Researcher: How does a nanobody grip a mostly helical surface where aromatic and aliphatic side chains lie among charged and polar ones? That is the problem posed by this site on a tRNA methyltransferase from Bacillales, possibly a single domain of the enzyme.

The target is: MKIFENIINHKVSTITTEELLKYAKQFQISINQTQAKQIANYLRGKQVNIFQDSERSKIIKEIAKIAGPDTAREVNKLFMQFTK

The starting nanobody, numbered sequentially like the target, is: EVQLQASGGGLVQAGGSLRLSCAASGRTFNSLSMAWFRQAPGKEREFVTAINFFVDYKSYTDSVKGRFTISRDNAKNTVYLEMNSLKPEDTAVYYCATAVSLNPEPLKRIDGMDYWGQGTQVTVSS

Structure prediction before any mutation:
């Protein structure tokens, strides 16, 4: 499954503002265009492994700074579901 | 609540083609993958194919590779199954299902699906 994890992690590191807004709408996460752009910029070019707890926590902490702790909590619940 | 509508089944001669549709209606939540399973009379429901929406990753059971193609509508929560070169052993009720997980292994198991649609009958005559 490491090959599949690499494919997912690559998509995360290249995700666009538009894609983030699309997924936020689909999963009913409240973020606006400015917040989505800031999150996408944070993820760009990083070698993030969302399947590692410590790396996932860093992303969630940054989301909390950008979009607030309630939004970050909802995103964390989804990440736990996506990575099981 | 998610409702899945599978359609497009029917009777076709061996070597023929069918296109199945699975449309998600109502609220789609936590779905990042959709899959097709099938169940022939007297057999257990088995995995046919799945698509991961996040990375557009597709997987197929060996017996349908090269003959079946899964795709999705890029604007909607709808997937299609194009079935070509149909064989009598493809006769089954075809079910679509959704899952939240990004991992491909749960998508190959019945217990890895979160929601199931009603089936559509595909009958391939010799």
């Amino acid at each position: 499954m490491k090959i599949f994890e690499n494919i997912i992690n690559h998509k995360v590191s290249t995700i666009t503002t538009e894609e983030l807004l699309k997924y936020a709408k689909q999963f009913q996460i409240s973020i606006n265009q400015t917040q989505a752009k800031q999150i996408a910029n944070y993820l760009r070019g990083k070698q993030v492994n969302i399947f590692q707890d410590s790396e996932r926590s860093k992303i969630i902490k940054e989301i909390a700074k950008i979009a607030g702790p309630d939004t970050a909590r909802e995103v964390n619940k989804l990440f736990m579901q996506f990575t099981k | 609540e998610v409702q899945l509508q599978a359609s497009g089944g029917g009777l076709v001669q061996a070597g023929g083609s069918l296109r199945l549709s699975c449309a998600a209606s109502g609220r789609t939540f936590n779905s990042l993958s959709m899959a097709w399973f099938r169940q022939a009379p007297g057999k257990e429901r088995e995995f046919v194919t799945a698509i991961n929406f996040f990375v557009d990753y597709k997987s197929y059971t060996d017996s349908v590779k090269g003959r079946f193609t899964i795709s999705r509508d890029n604007a909607k929560n709808t997937v299609y199954l194009e079935m070509n070169s149909l064989k009598p052993e493809d006769t089954a009720v075809y079910y679509c299902a959704t899952a939240v997980s990004l991992n491909p292994e749960p998508l190959k198991r019945i217990d890895g699906m979160d929601y199931w649609g009603q089936g559509t009958q595909v009958t391939v005559s010799s």

Modeller: All structures and outcomes here come from comparing predicted interfaces, not from measurement. Each variant is judged against the parent, the best design so far.

Researcher: What happens with serine 31 to methionine, asparagine 52 to glutamate and tyrosine 57 to arginine in the nanobody?

Modeller: The model makes binding much less likely and finds no reliable pose. In the parent, Ser31 in CDR1 makes a backbone hydrogen bond to target Gln26, while in CDR2 Asn52 grazes target Phe4 and Tyr57 rests on it. Charges may suit that hydrophobic patch poorly.

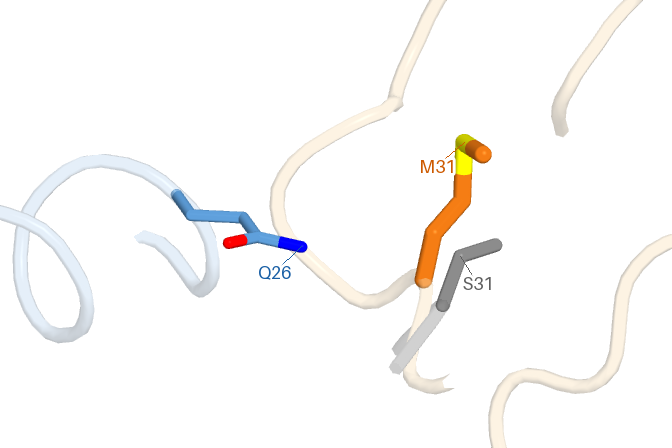
Serine 31 to methionine, laid onto the parent's pose near target Gln26, with the old side chain gray, the new orange and the target blue. The close-ups each come from a single predicted structure, whose polar contacts are dashed; the description keeps to bonds found in a majority of the models.

Researcher: And asparagine 30 to tyrosine with glutamate 105 to arginine?

Modeller: Far less likely to bind, by the model. Asn30 lies against target Phe27, and Glu105 in CDR3 against target Met1. With no dependable pose for the variant, added bulk and reversed charge both remain suspects.

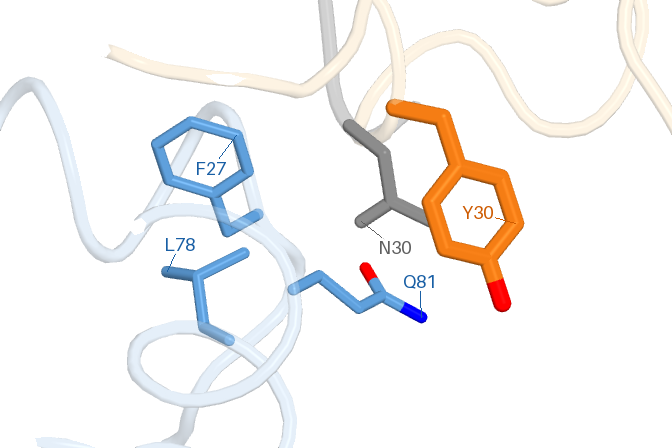
Asparagine 30 to tyrosine, with target Phe27, Leu78 and Gln81.

Researcher: What about phenylalanine 29 to tyrosine and phenylalanine 54 to tyrosine?

Modeller: Predicted binding becomes much less likely, and the placement is uncertain. Phe29 only brushes target Phe27, but Phe54 nestles among the target's Ile8, Lys11, Val12 and Tyr23. A hydroxyl there may lose water without finding a partner.

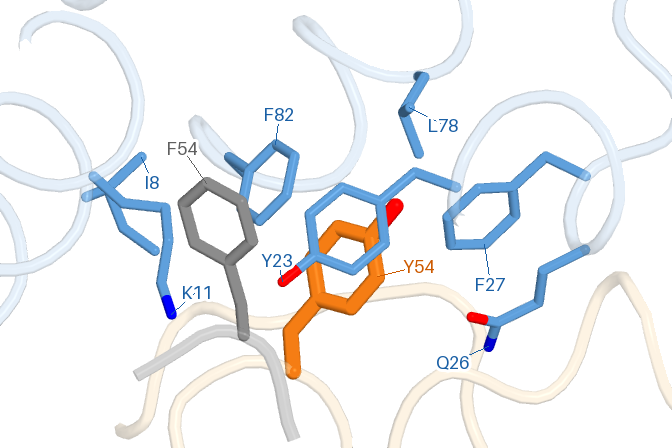
Phenylalanine 54 to tyrosine, with target residues including Ile8, Lys11 and Tyr23.

Researcher: Asparagine 52 to leucine, with valine 100 to phenylalanine?

Modeller: This one is less likely to bind, by the model, and has no trustworthy pose. The parent's Val100 in CDR3 sits against target Gln81 and Phe82. A ring may crowd them, though Leu52 could also be responsible.

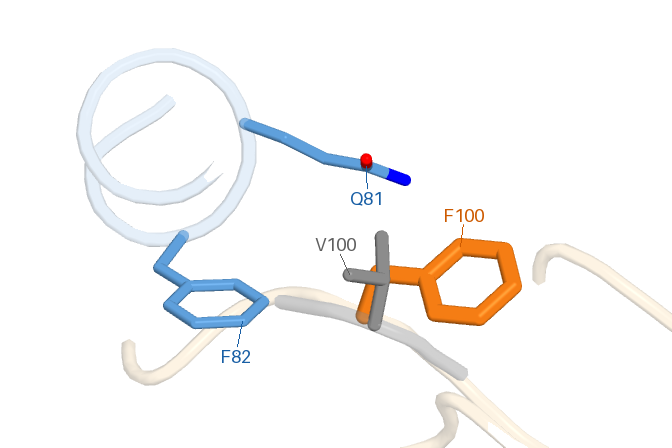
Valine 100 to phenylalanine, beside target Gln81 and Phe82.

Researcher: Valine 100 to isoleucine and proline 104 to glutamate?

Modeller: The model finds this more likely to bind, so it becomes the parent. Ile100 keeps target Gln81 and Phe82 and also reaches Phe27, plausibly filling hydrophobic space with its extra carbon. Glu104 retains proline's contact with target Phe4 but not Met1, and Ser101 loses its hydrogen bond to the target's Lys84 backbone. Neither change can claim the gain alone.

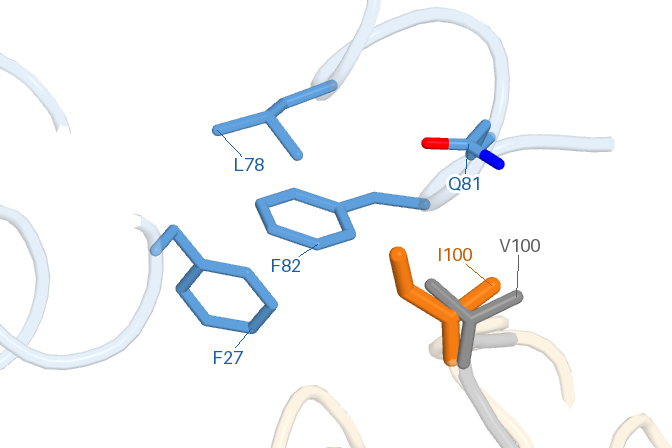
Valine 100 to isoleucine, with target Phe27, Leu78, Gln81 and Phe82.

Researcher: How do leucine 32 to methionine and asparagine 103 to arginine fare?

Modeller: Binding is more likely in the prediction, and both carry forward. Met32 touches target Tyr23, Phe27 and Phe82, as leucine does. Arg103 preserves asparagine's hydrogen bonds to the target backbone at Thr83 and Lys84, adding a salt bridge to Glu5 and packing against Phe51 and Thr83. Asn52 also settles onto target Phe4. Arginine's reach and charge offer a plausible, though unisolated, explanation.

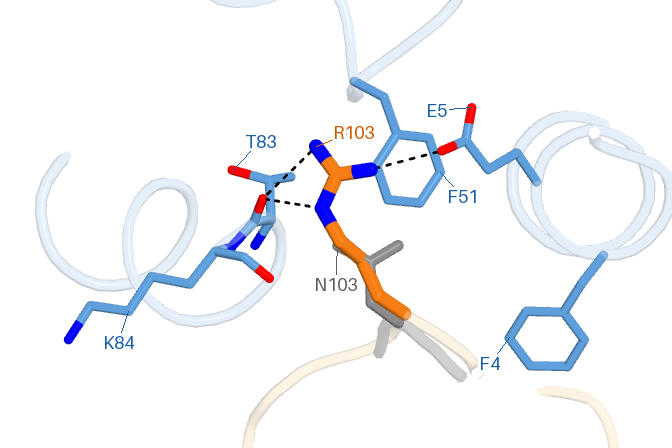
Asparagine 103 to arginine, with target residues including Glu5, Phe51, Thr83 and Lys84.

Researcher: Then valine 55 to proline and arginine 103 to phenylalanine?

Modeller: By the model, binding is far less likely, with no convincing pose. Phenylalanine cannot make arginine's salt bridge. Val55 fits against target Phe4, Ile7, Ile8 and Lys11, and proline's constrained backbone may distort that stretch of CDR2.

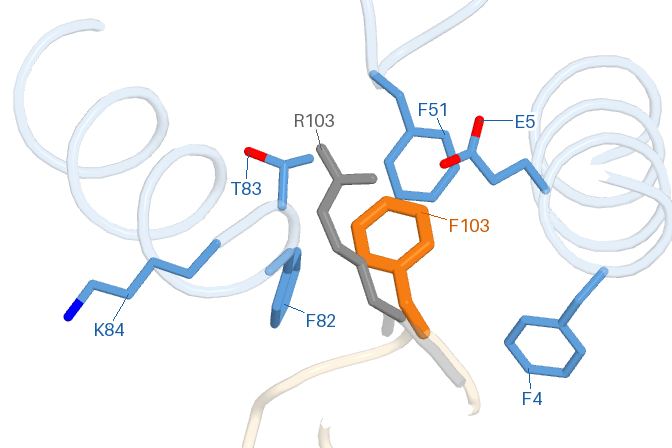
Arginine 103 to phenylalanine, laid onto the parent's pose near target Glu5, Phe51 and Thr83.

Researcher: Serine 31 to valine, asparagine 52 to phenylalanine and glutamate 104 to tyrosine?

Modeller: Together they make modelled binding much less likely. Phe52 still meets target Phe4, and Tyr104 adds Met1 to its Phe4 contact. But Val31 lacks the bond to target Gln26, Met32 leaves target Tyr23, and Ile100 leaves target Phe27. New contacts elsewhere, including Phe29 on target Phe27, suggest a shifted, poorer fit.

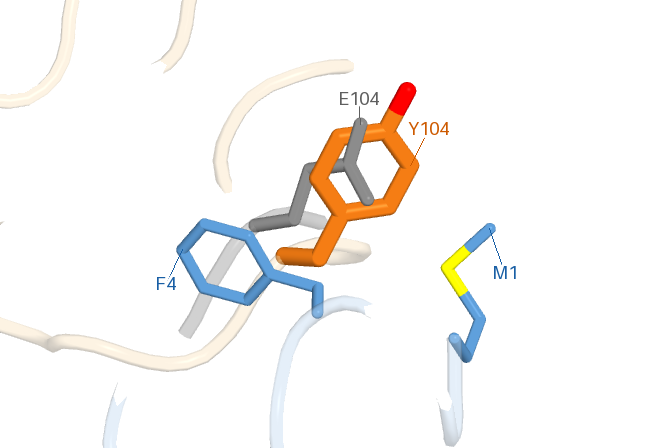
Glutamate 104 to tyrosine, with target Met1 and Phe4.

Researcher: Serine 31 to alanine, alongside methionine 113 to leucine?

Modeller: That pair is more likely to bind, by the model, and joins the parent. Ala31 keeps the backbone hydrogen bond to target Gln26, which needs no serine hydroxyl. Position 113 in CDR3 has no lasting target contact before or after. The contacts leave the gain unexplained.

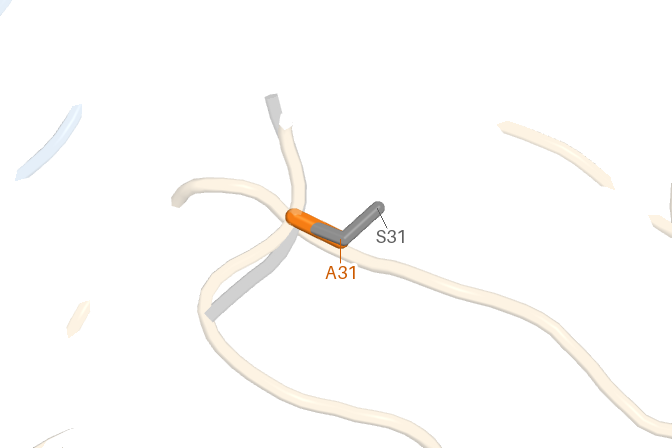
Serine 31 to alanine, with no target residue near enough to draw.

Researcher: What of tyrosine 57 to asparagine and leucine 102 to tyrosine?

Modeller: The prediction is much less favorable to binding, and no pose is secure. Leu102 packs against target Ile8 and Phe82 and hydrogen bonds to the latter, backbone to backbone. Tyrosine may not fit there, while Asn57 offers target Phe4 no ring.

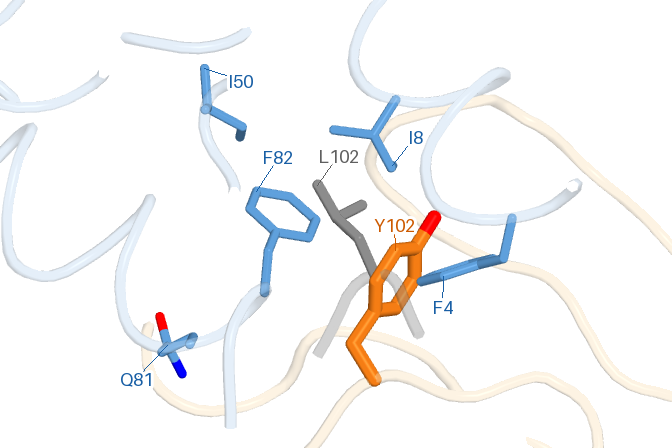
Leucine 102 to tyrosine, with target residues including Phe4, Ile8 and Phe82.

Researcher: Asparagine 52 to methionine, alanine 99 to glycine and aspartate 114 to asparagine?

Modeller: Modelled binding grows more likely, making this the parent. Met52 rests on target Phe4 as asparagine does, and its flexible nonpolar chain may adapt better than leucine or phenylalanine. Positions 99 and 114 in CDR3 stay off the target, and Arg103 loses its hydrogen bond to target Lys84. The contacts do not reveal which change helps.

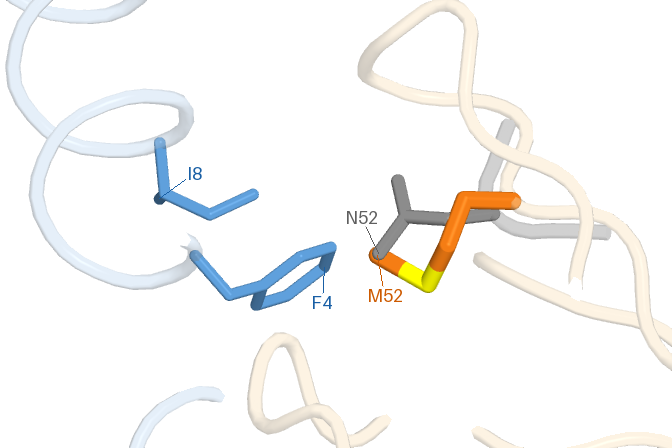
Asparagine 52 to methionine, near target Phe4 and Ile8.

Researcher: Threonine 28 to valine with isoleucine 100 to leucine?

Modeller: It is about as likely to bind, by the model, so the parent stays. Val28 in CDR1 gives up threonine's hydrogen bond and close packing with target Gln28, while Leu100 keeps target Phe27, Gln81 and Phe82. Unless the effects cancel, that bond seems dispensable and either aliphatic isomer serves at 100.

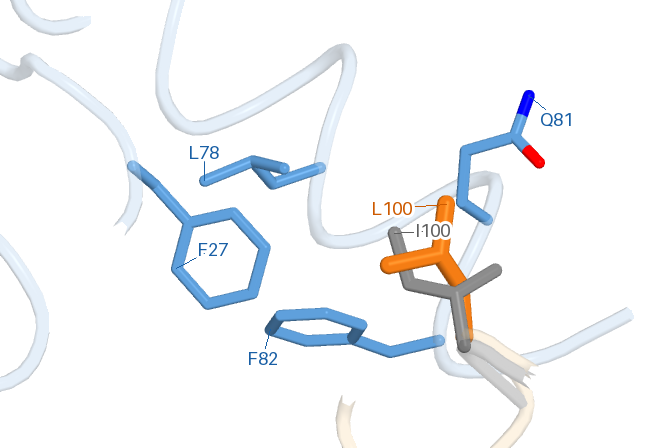
Isoleucine 100 to leucine, with target Phe27, Leu78, Gln81 and Phe82.

Researcher: Phenylalanine 54 to leucine and tyrosine 57 to asparagine?

Modeller: The model rates binding less likely. Leu54 holds target Ile8, Lys11 and Tyr23 but misses Val12, suggesting it underfills the pocket. Asn57 still touches target Phe4, while Met32 loses target Tyr23.

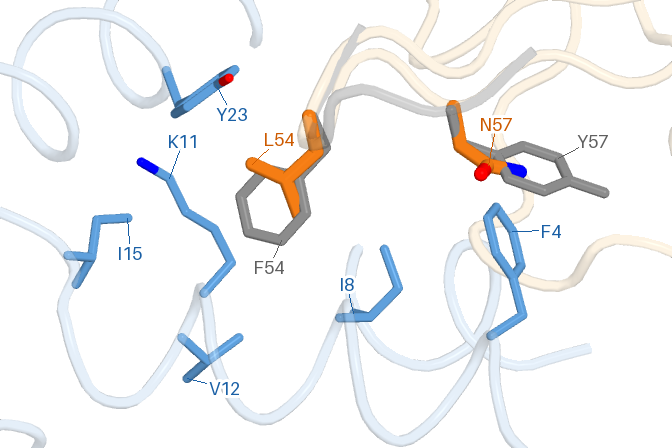
Phenylalanine 54 to leucine and tyrosine 57 to asparagine, with target residues including Phe4, Ile8, Val12 and Tyr23.

Researcher: Phenylalanine 29 to leucine, leucine 102 to isoleucine and arginine 103 to serine?

Modeller: Much less likely to bind is the model's verdict. Leu29 keeps its backbone bond to target Gln26, and Ile102 keeps leucine's contacts. Ser103 bonds to the target's Lys84 backbone but forfeits arginine's Glu5 salt bridge, packing and Thr83 bond. That seems the likeliest cost, although Thr28 also loses its bond to target Gln28.

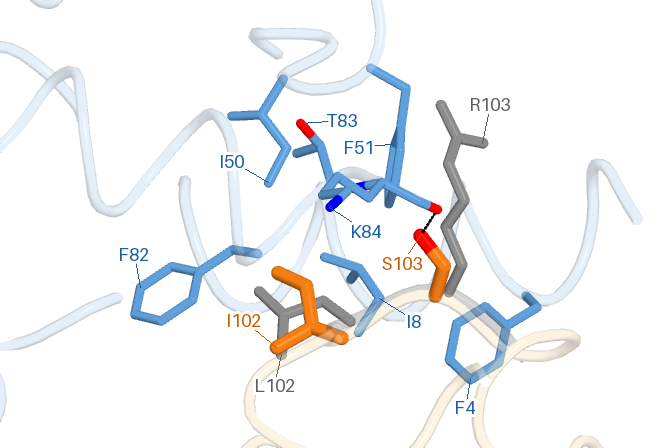
Arginine 103 to serine and leucine 102 to isoleucine, with target residues including Ile8, Phe51, Phe82 and Lys84.

Researcher: Methionine 32 to arginine, leucine 102 to tryptophan and proline 106 to aspartate?

Modeller: These leave binding far less likely in the model, which cannot place the nanobody confidently. Arginine would bring charge to the aromatic cluster that Met32 touches, and tryptophan may overfill Leu102's space. Pro106 only skims target Lys84, but may help shape CDR3.

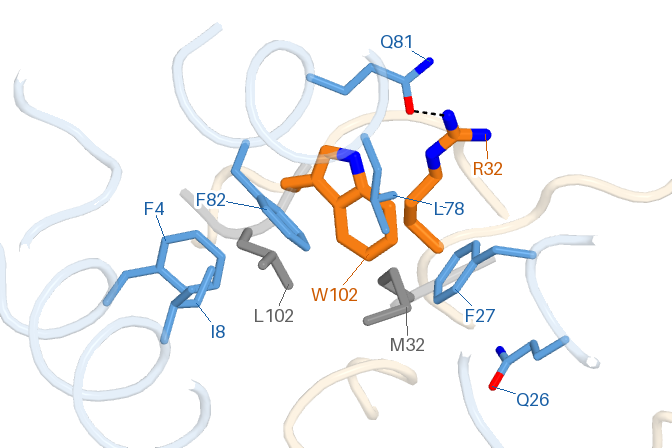
Leucine 102 to tryptophan and methionine 32 to arginine, with target residues including Ile8, Phe27 and Phe82.

Researcher: Alanine 31 to serine, with phenylalanine 54 to tyrosine?

Modeller: The computed likelihood of binding falls sharply. Tyr54 leaves target Ile8, Lys11 and Val12, lying instead against Tyr23, Gln26 and Phe27 and hydrogen bonding to Gln26. Positions 29 and 31 lose their own bonds to that glutamine, and Met32 loses target Tyr23. Since earlier parents tolerate Ser31, the hydroxyl at 54 is the stronger suspect.

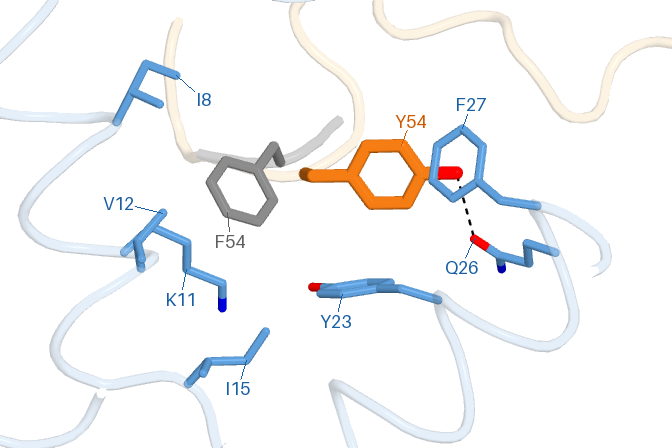
Phenylalanine 54 to tyrosine, with target residues including Ile8, Val12, Tyr23 and Gln26.

Researcher: Isoleucine 100 to valine and leucine 102 to lysine?

Modeller: The model considers this far less likely to bind and offers no firm pose. Valine may give up the reach to target Phe27, but the starting design manages with it. A charge between target Ile8 and Phe82 probably costs more.

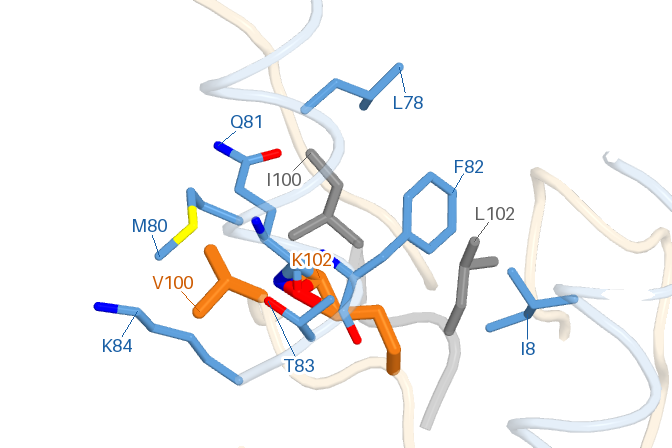
Leucine 102 to lysine and isoleucine 100 to valine, with target residues including Ile8, Gln81 and Phe82.

Researcher: Phenylalanine 54 to leucine, paired with serine 101 to arginine?

Modeller: Binding comes out much less likely in the prediction. Leu54 again misses target Val12, despite a new backbone hydrogen bond to Tyr23. Ser101, in this parent, bonds to the target's Lys84 backbone, whereas Arg101 merely grazes that region. Thr28 and Phe29 lose their hydrogen bonds too. The steeper fall than with the earlier leucine variant hints that Arg101 adds harm.

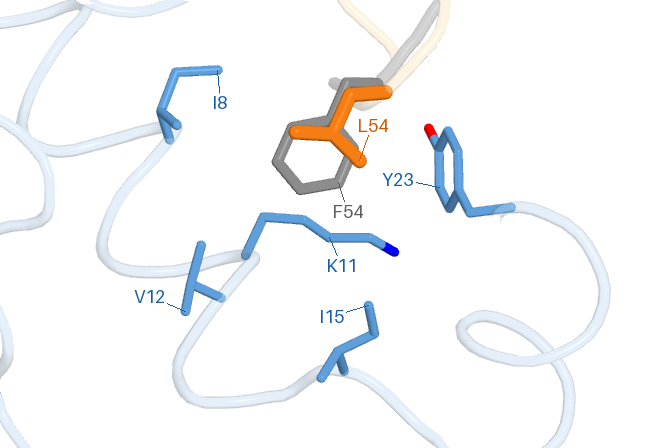
Phenylalanine 54 to leucine, with target Ile8, Lys11, Val12, Ile15 and Tyr23.

Researcher: Which design is best overall?

Modeller: The parent carrying Ala31, Met32, Met52, Gly99, Ile100, Arg103, Glu104, Leu113 and Asn114. By the model, it is far more likely to bind than the start, with a confidently predicted interface.

Its sequence is: EVQLQASGGGLVQAGGSLRLSCAASGRTFNAMSMAWFRQAPGKEREFVTAIMFFVDYKSYTDSVKGRFTISRDNAKNTVYLEMNSLKPEDTAVYYCATGISLREEPLKRIDGLNYWGQGTQVTVSS

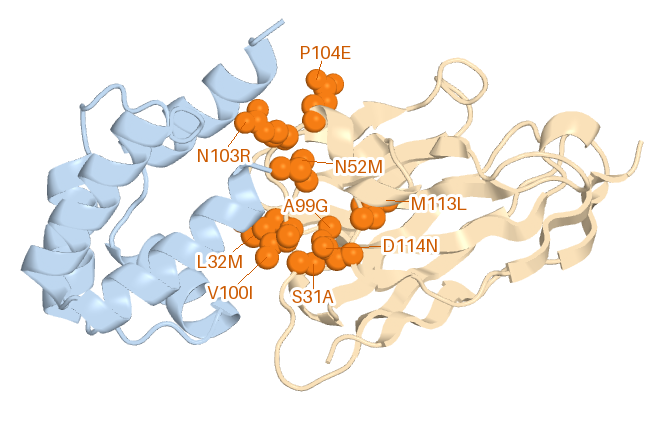
The final complex, with the target pale blue, the binder pale orange and side chains that differ from the start as orange spheres.

Researcher: So what does this target want from a binder?

Modeller: The predictions favor a closely fitted hydrophobic core, though changes made together leave individual roles inferred. They favor Phe54 against the target's Ile8, Lys11, Val12 and Tyr23, Leu102 against its Ile8 and Phe82, and Met32 with isoleucine or leucine at 100 against its Phe27 and Phe82. Met52, Val55 and Tyr57 cover target Phe4.

Around that core, they favor a small residue at 31, with its backbone bonded to target Gln26, Ser101 at the target's Lys84 backbone, and Arg103 reaching target Glu5. They argue against charge at 32 or 102, large rings at 100 or 102, a hydroxyl or smaller side chain at 54, and giving up the arginine at 103.